The target is 6-carboxy-5,6,7,8-tetrahydropterin synthase from unclassified Acidobacteriota, possibly just one domain of it.

Target sequence: MKMVFPICFSRKPRLKNSFFVTASIPCKVVYREEKQLKGNRFSLVVTLSSEELDKDGFVVDFDPVQQVLENLRNRLESEPLNQLTGEPFSMKSLLYFIHQQLDESIKTPHIIQKVYLEGDREGFGLEVI

Starting minibinder sequence: MRSKEERKREFKRLLRRLYRIVRKKGLKPNLIAHFDDGDVTYEIKLYDSNGRLLRSVFFETTDELVDFLRKVENFEELMREMEELERRQRR

Folding the sequences together gives this model.
Amino acid sequence: MKMVFPICFSRKPRLKNSFFVTASIPCKVVYREEKQLKGNRFSLVVTLSSEELDKDGFVVDFDPVQQVLENLRNRLESEPLNQLTGEPFSMKSLLYFIHQQLDESIKTPHIIQKVYLEGDREGFGLEVI
Amino acid sequence: MRSKEERKREFKRLLRRLYRIVRKKGLKPNLIAHFDDGDVTYEIKLYDSNGRLLRSVFFETTDELVDFLRKVENFEELMREMEELERRQRR
Repeated sequence: MKMVFPICFSRKPRLKNSFFVTASIPCKVVYREEKQLKGNRFSLVVTLSSEELDKDGFVVDFDPVQQVLENLRNRLESEPLNQLTGEPFSMKSLLYFIHQQLDESIKTPHIIQKVYLEGDREGFGLEVI
Repeated sequence: MRSKEERKREFKRLLRRLYRIVRKKGLKPNLIAHFDDGDVTYEIKLYDSNGRLLRSVFFETTDELVDFLRKVENFEELMREMEELERRQRR
């Protein structure tokens, strides 16, 4: 069964992966609240993991990951999130949207170990343990 | 003259070597790339099996990362080079 990104990963058996690759990119999400267009800036931090290197010795190639992240950043800046999701804006709805987009776009045998949104004072994210 | 494809192949080969070096010692590597408007900076973090951070080094450019990776052919060199970089970078 492929792991789907639920908010409550803490109940899953621990995955003991040995190799990690992380990519981060600054982002801005836009959304509507009471007819006003608002925005929030953060760093999107994505960690991919694997139990073993593949036969070519890789975890992941950064080039396709960079392209996915840049496309997601551009979309988040351009389209109000609540129009994309059909839900009121929240950090949770943003996290779910980002994880879904990453899961659909990063075609790899590796797992998305962590999606983290790092703001000015604190971060918010989900992690597979 | 080195093409973009040749540089990319070398970078991937050097990353594979790093992962193999740390795998043999049971350490958990995290290679981090920070993308910002066409610029990329990197970090390498090494953790022990319990998740404790052992080493953390930063590179302002891909060339700096590649130069580091070229110097490291085994675990002893890796740890020595990382310790030296940490001292200069103040962690």

All structures and binding outcomes here are computed predictions, not measurements.

## Variant 1: position 32

What does changing isoleucine 32 to tyrosine, in the binder's first strand, do to the strength of the complex?

Result: It is predicted to weaken it. Either side chain rests on target Thr22, but binder Lys28 and Pro29 lose a contact and a backbone hydrogen bond, respectively, with target Phe20. The bulky ring may disturb the strand pairing.

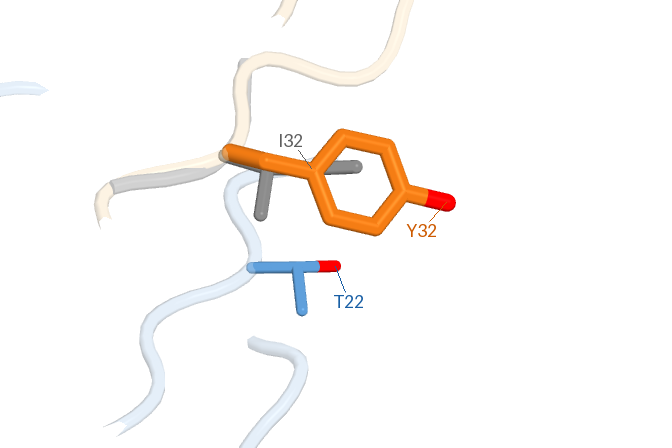
Isoleucine 32 to tyrosine beside target Thr22, with the old side chain gray, the new one orange and target residues blue. Throughout, dashed lines are the polar contacts of just the one model drawn; a bond that most other predictions lack is treated as absent in the text.

## Variant 2: position 23

Would arginine 23 to isoleucine, in the first helix, outcompete the running best?

Result: Yes, it is predicted to, and the change is kept. Arginine lies against target Phe19, while isoleucine touches both Phe19 and Ser18. A nonpolar side chain probably suits that aromatic ring better.

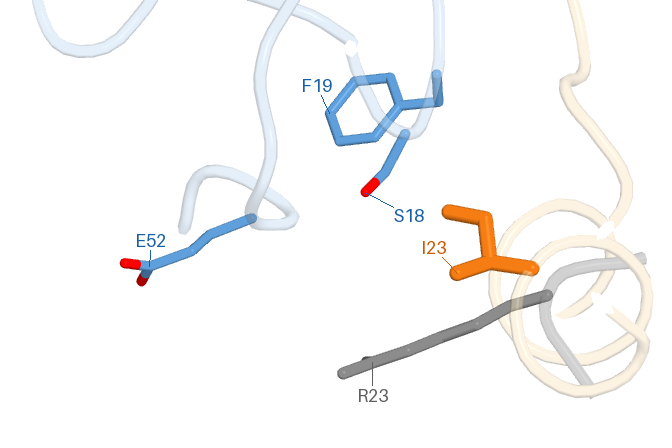
Arginine 23 to isoleucine, with target Ser18, Phe19 and Glu52.

## Variant 3: positions 12, 32, 50 and 60

Is weaker binding predicted from combining lysine 12 to tyrosine, isoleucine 32 to valine, asparagine 50 to glutamate and glutamate 60 to proline?

Result: No, better binding is predicted, and all four are carried forward. In the first helix, Lys12 only grazes target Val60, whereas tyrosine meets target Phe58 and hydrogen-bonds to Asp61 and the Phe62 backbone. Binder Val32 still touches target Thr22, and loop positions 50 and 60 make no lasting contact. Tyrosine is a plausible contributor, but no change is isolated.

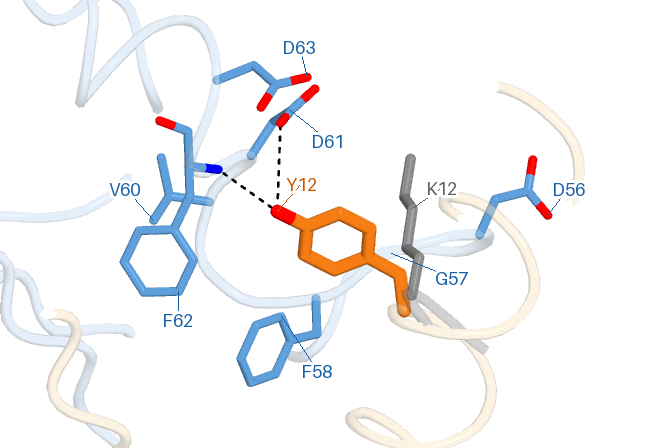
Lysine 12 to tyrosine, with target residues including Phe58, Asp61 and Phe62.

## Variant 4: position 29

Is it true that proline 29 to isoleucine, in the first strand, would leave binding unaffected?

Result: No, predicted binding drops sharply. Proline only brushes target Ser18 and Phe20, while isoleucine forms backbone hydrogen bonds with both. However, binder Tyr19 loses its hydrogen bond to the target's Phe20 backbone, which may matter more.

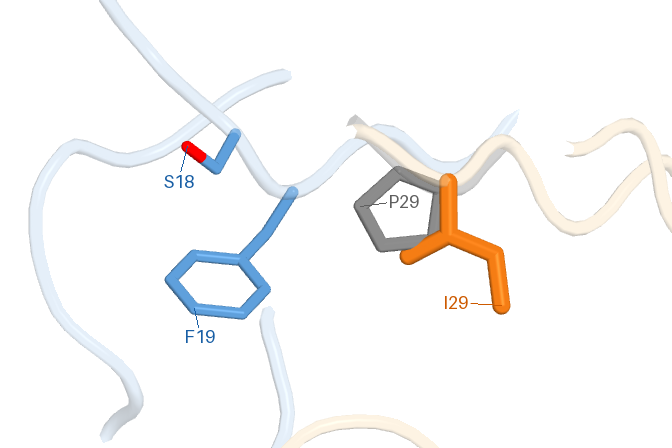
Proline 29 to isoleucine, with target Ser18 and Phe19.

## Variant 5: position 29

Would proline 29 to serine make the binder better?

Result: Probably not; the prediction is far worse. Serine makes the same backbone bonds as isoleucine and touches target Phe19, yet binder Tyr19 again loses its hydrogen bond. Since two dissimilar replacements fare alike, proline's constrained backbone may be what matters.

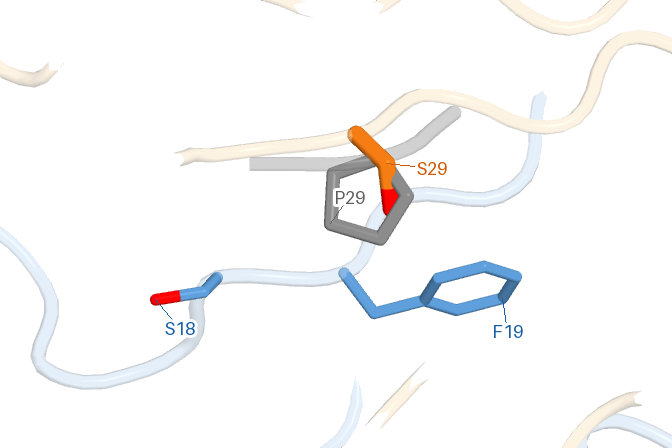
Proline 29 to serine, with target Ser18 and Phe19.

## Variant 6: position 30

What does asparagine 30 to glutamine, in the first strand, do to the complex?

Result: It weakens it in the model. Asparagine touches target Phe20 and hydrogen-bonds to both the side chain and backbone of Thr22. Glutamine keeps only the side-chain bond, and the binder shifts. The longer amide seems to overreach.

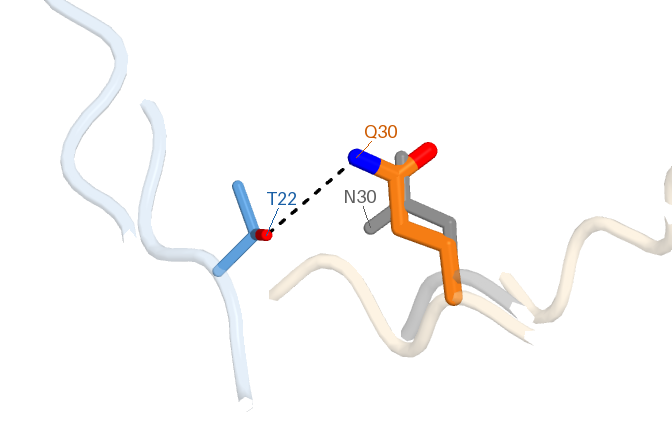
Asparagine 30 to glutamine near target Thr22, with the old binder overlaid on the new pose.

## Variant 7: position 15

Would leucine 15 to alanine, in the first helix, outcompete the running best?

Result: Yes, the prediction favors it, and it becomes the running best. Alanine still touches target Phe58, while binder Tyr12 now reaches target Gly57 and binder Arg16 reaches target Leu53 and Asp54. Less bulk may let the helix settle against this target loop.

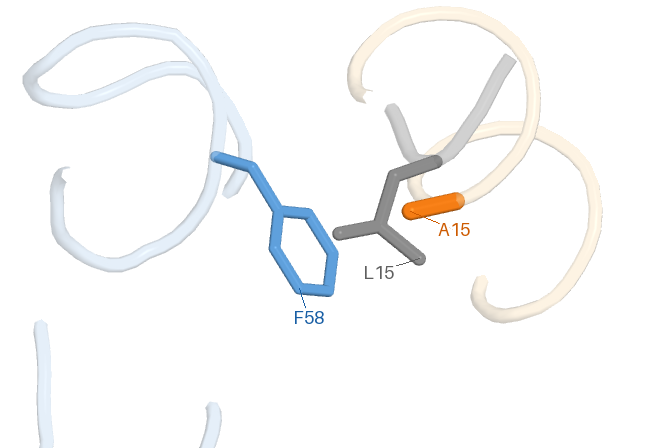
Leucine 15 to alanine beside target Phe58.

## Variant 8: position 31

Is weaker binding expected from leucine 31 to isoleucine, in the first strand?

Result: Yes, much weaker binding is predicted. Leucine contacts target Phe58 and Phe62. Isoleucine keeps the backbone bond to target Thr22 but, of the two rings, reaches only Phe62. Branching nearer the backbone apparently gives a poorer shape for spanning both.

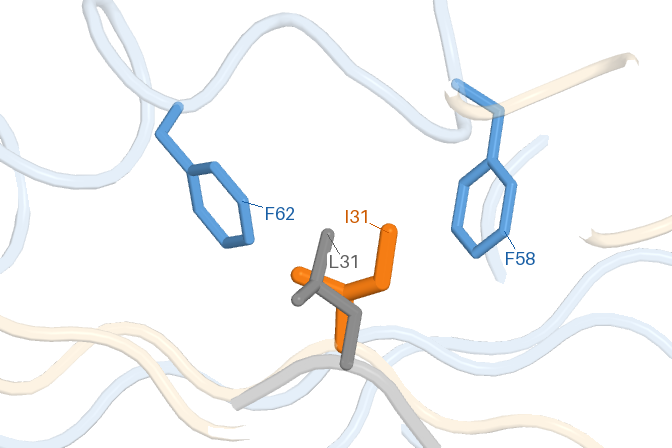
Leucine 31 to isoleucine, with target Phe58 and Phe62.

## Variant 9: position 19

Is it true that tyrosine 19 to isoleucine, in the first helix, would leave binding unaffected?

Result: No, modelled binding falls steeply. Tyrosine lies against target Leu53, Phe58 and Val59 and hydrogen-bonds to the Phe20 backbone. Isoleucine touches only target Phe19, and binder Tyr12 loses contacts too. Both the ring's reach and its hydroxyl probably help.

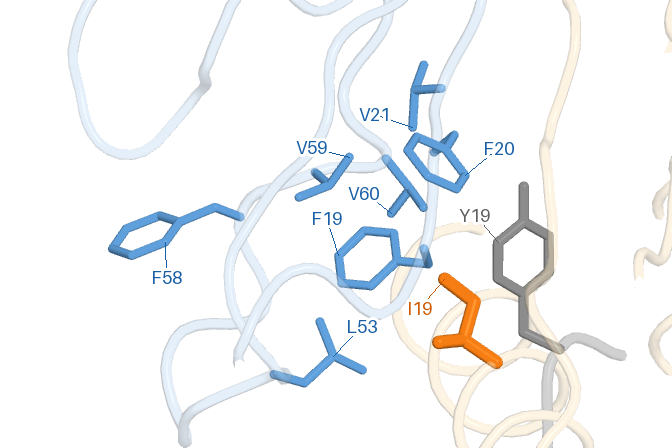
Tyrosine 19 to isoleucine, with target residues including Phe19, Phe20, Leu53, Phe58 and Val59.

## Variant 10: position 16

Would arginine 16 to leucine, in the first helix, make the binder better?

Result: Probably not; the prediction is worse. Arginine runs along target Leu53 and Asp54 and hydrogen-bonds to the Gly57 backbone. Leucine trades these for contact with target Phe58, suggesting that this loop prefers a long hydrogen-bond donor.

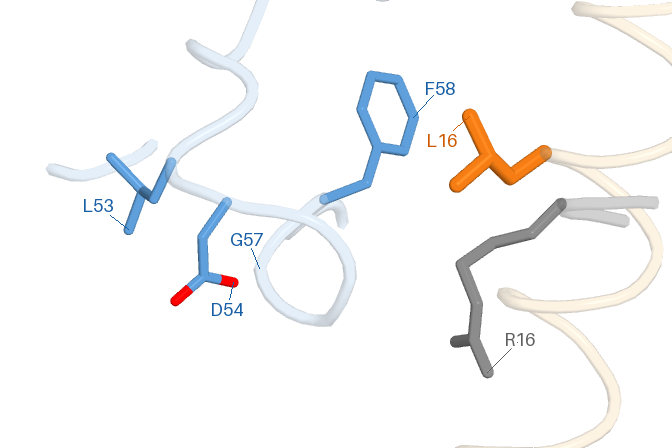
Arginine 16 to leucine, with target Leu53, Asp54, Gly57 and Phe58.

## Variant 11: position 38

What does glycine 38 to arginine, in a binder loop, do to the complex?

Result: Nothing notable is predicted, and glycine stays. Its backbone hydrogen bond to target Glu70 disappears, and arginine finds no stable partner. That bond seems dispensable.

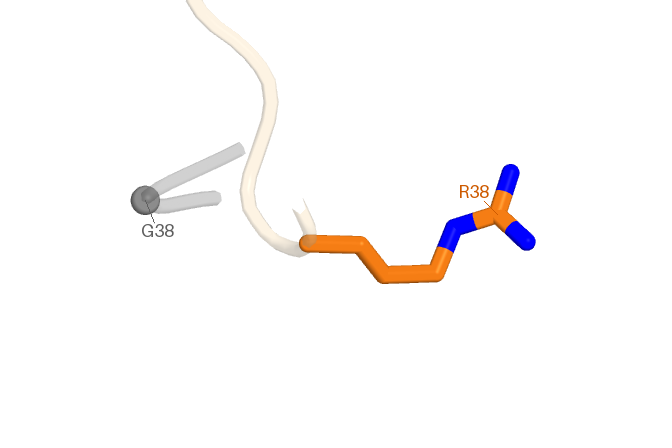
Glycine 38 to arginine, with the old binder overlaid on the new pose and no target residue near enough to draw.

## Variant 12: position 32

Would valine 32 to isoleucine, restoring the starting residue, outcompete the running best?

Result: Plausibly not; they are predicted to be evenly matched, and valine stays. Both strand-friendly side chains rest on target Thr22, so valine probably contributed little to variant 3's gain.

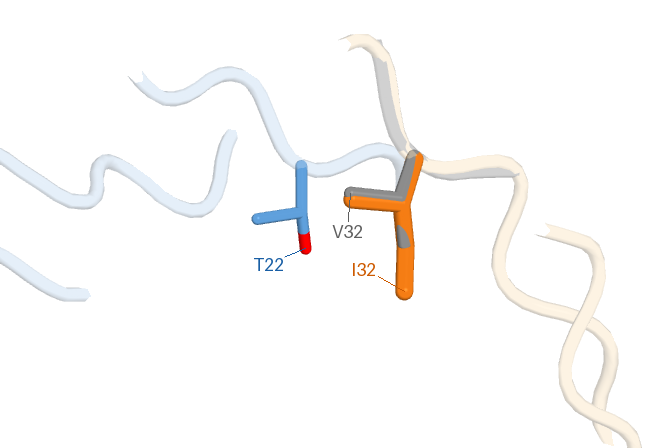
Valine 32 to isoleucine beside target Thr22.

## Variant 13: positions 16, 19, 33 and 36

Is weaker binding predicted from combining arginine 16 to leucine, tyrosine 19 to phenylalanine, alanine 33 to threonine and aspartate 36 to glutamate?

Result: Yes, far weaker binding is predicted. The model cannot place this binder reliably, so its contacts are unknown. The two helix changes remove side-chain groups that hydrogen-bond to the target's Gly57 and Phe20 backbones. The two strand changes enlarge residues touching target Phe62 and Pro26. Leu16 is unfavorable alone, but the blame here cannot be divided.

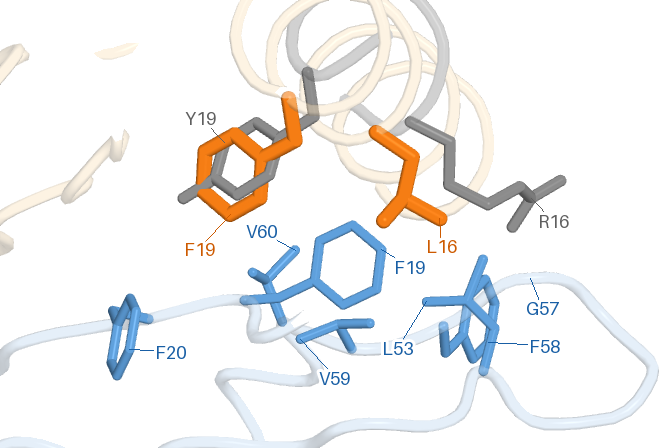
Tyrosine 19 to phenylalanine and arginine 16 to leucine, with target residues including Phe20, Leu53, Gly57 and Phe58.

## Variant 14: position 20

Is it true that arginine 20 to asparagine, in the first helix, would leave binding unaffected?

Result: No, binding is expected to drop. Arginine leans on target Leu53, which the shorter asparagine hardly reaches. Arginine's long aliphatic stem probably provides useful packing.

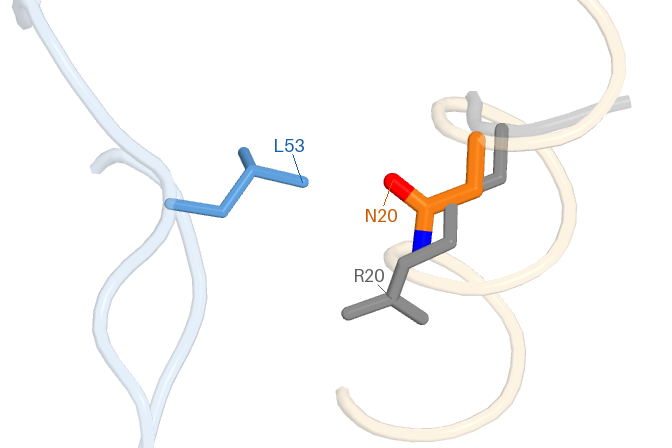
Arginine 20 to asparagine beside target Leu53.

## Variant 15: position 35

Would phenylalanine 35 to asparagine, in the first strand, make the binder better?

Result: Probably not; it is predicted to be much worse. Phenylalanine nestles among target Ala23, Ile25, Phe62, Gln66 and Leu69. Asparagine keeps the backbone bond to target Ser24 and hydrogen-bonds to Gln66, but loses the other packing. A polar bond seems poor compensation for vacating this largely hydrophobic pocket.

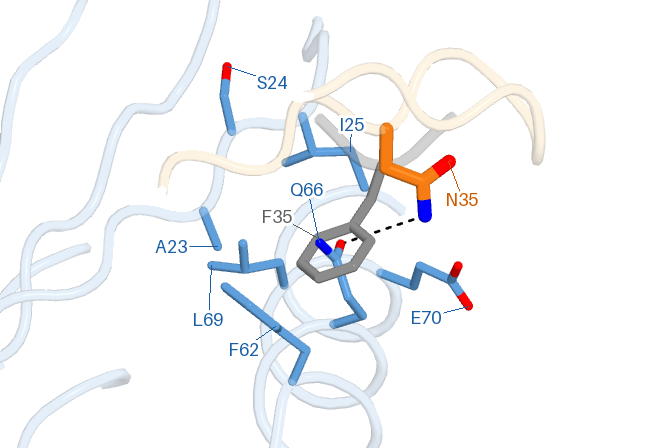
Phenylalanine 35 to asparagine, with target residues including Ala23, Ile25, Phe62, Gln66 and Leu69.

## Variant 16: position 33

What does alanine 33 to glycine, in the first strand, do to the complex?

Result: It greatly weakens the predicted complex. Backbone bonds to target Thr22 and Ser24 persist, but the methyl contact with Phe62 is gone. Glycine may both leave a gap and loosen the strand.

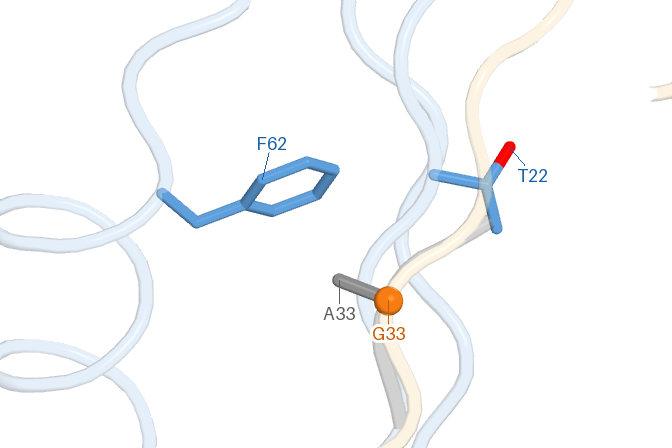
Alanine 33 to glycine, with target Thr22 and Phe62.

## Variant 17: positions 33, 36, 38 and 39

Would combining alanine 33 to glutamine, aspartate 36 to asparagine, glycine 38 to tyrosine and aspartate 39 to threonine outcompete the running best?

Result: No, it is predicted to lose heavily. Binder Gln33 keeps alanine's backbone bonds and contact with target Phe62, while Asn36 loosens from target Pro26. Binder Tyr38 loses the bond to target Glu70, and Thr39, in the second strand, loses a faint contact with target Gln66. These modest losses do not clearly explain the drop, and no change is isolated.

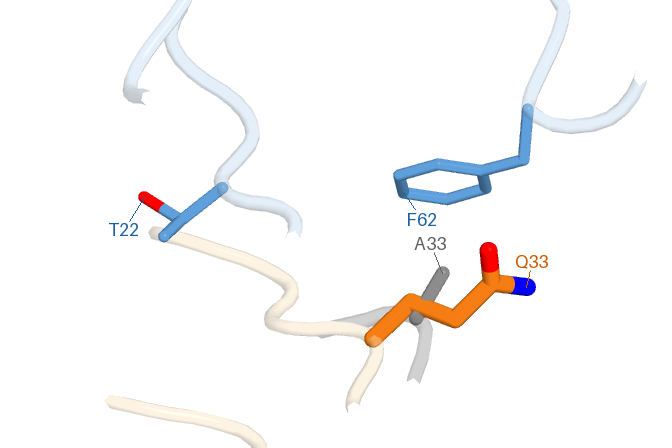
Alanine 33 to glutamine, with target Thr22 and Phe62.

## What this target wants

The overall best is variant 7, with a confidently modelled interface and far better predicted binding than the start. It carries Tyr12, Ala15, Ile23, Val32, Glu50 and Pro60.

Final sequence: MRSKEERKREFYRLARRLYRIVIKKGLKPNLVAHFDDGDVTYEIKLYDSEGRLLRSVFFPTTDELVDFLRKVENFEELMREMEELERRQRR

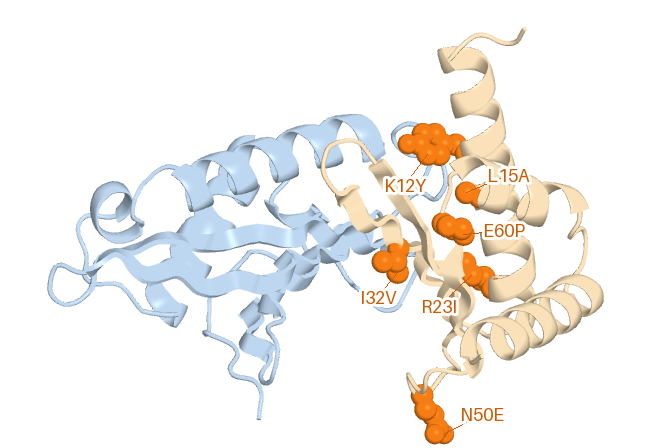
The whole final complex, with the target pale blue, the binder pale orange and side chains that differ from the start as orange spheres.

The predictions favor a binder strand paired with the target's Thr22–Ser24 edge. Along it, they favor Pro29, a short amide at 30, leucine at 31 spanning target Phe58 and Phe62, valine or isoleucine at 32, alanine at 33, and phenylalanine at 35 filling the hydrophobic pocket.

On the binder's helix, they favor a small residue at 15, long arginines at 16 and 20 along the target's Leu53 loop, tyrosine at 19 for packing and hydrogen bonding, and a nonpolar residue at 23 against target Phe19. Tyr12 makes extensive contacts but is never tested alone.

The predictions disfavor replacing Pro29, lengthening Asn30, isoleucine at 19 or 31, a bulky ring at 32, glycine at 33 and a small polar residue at 35. New hydrogen bonds do not appear to pay when they cost existing packing or well-placed bonds.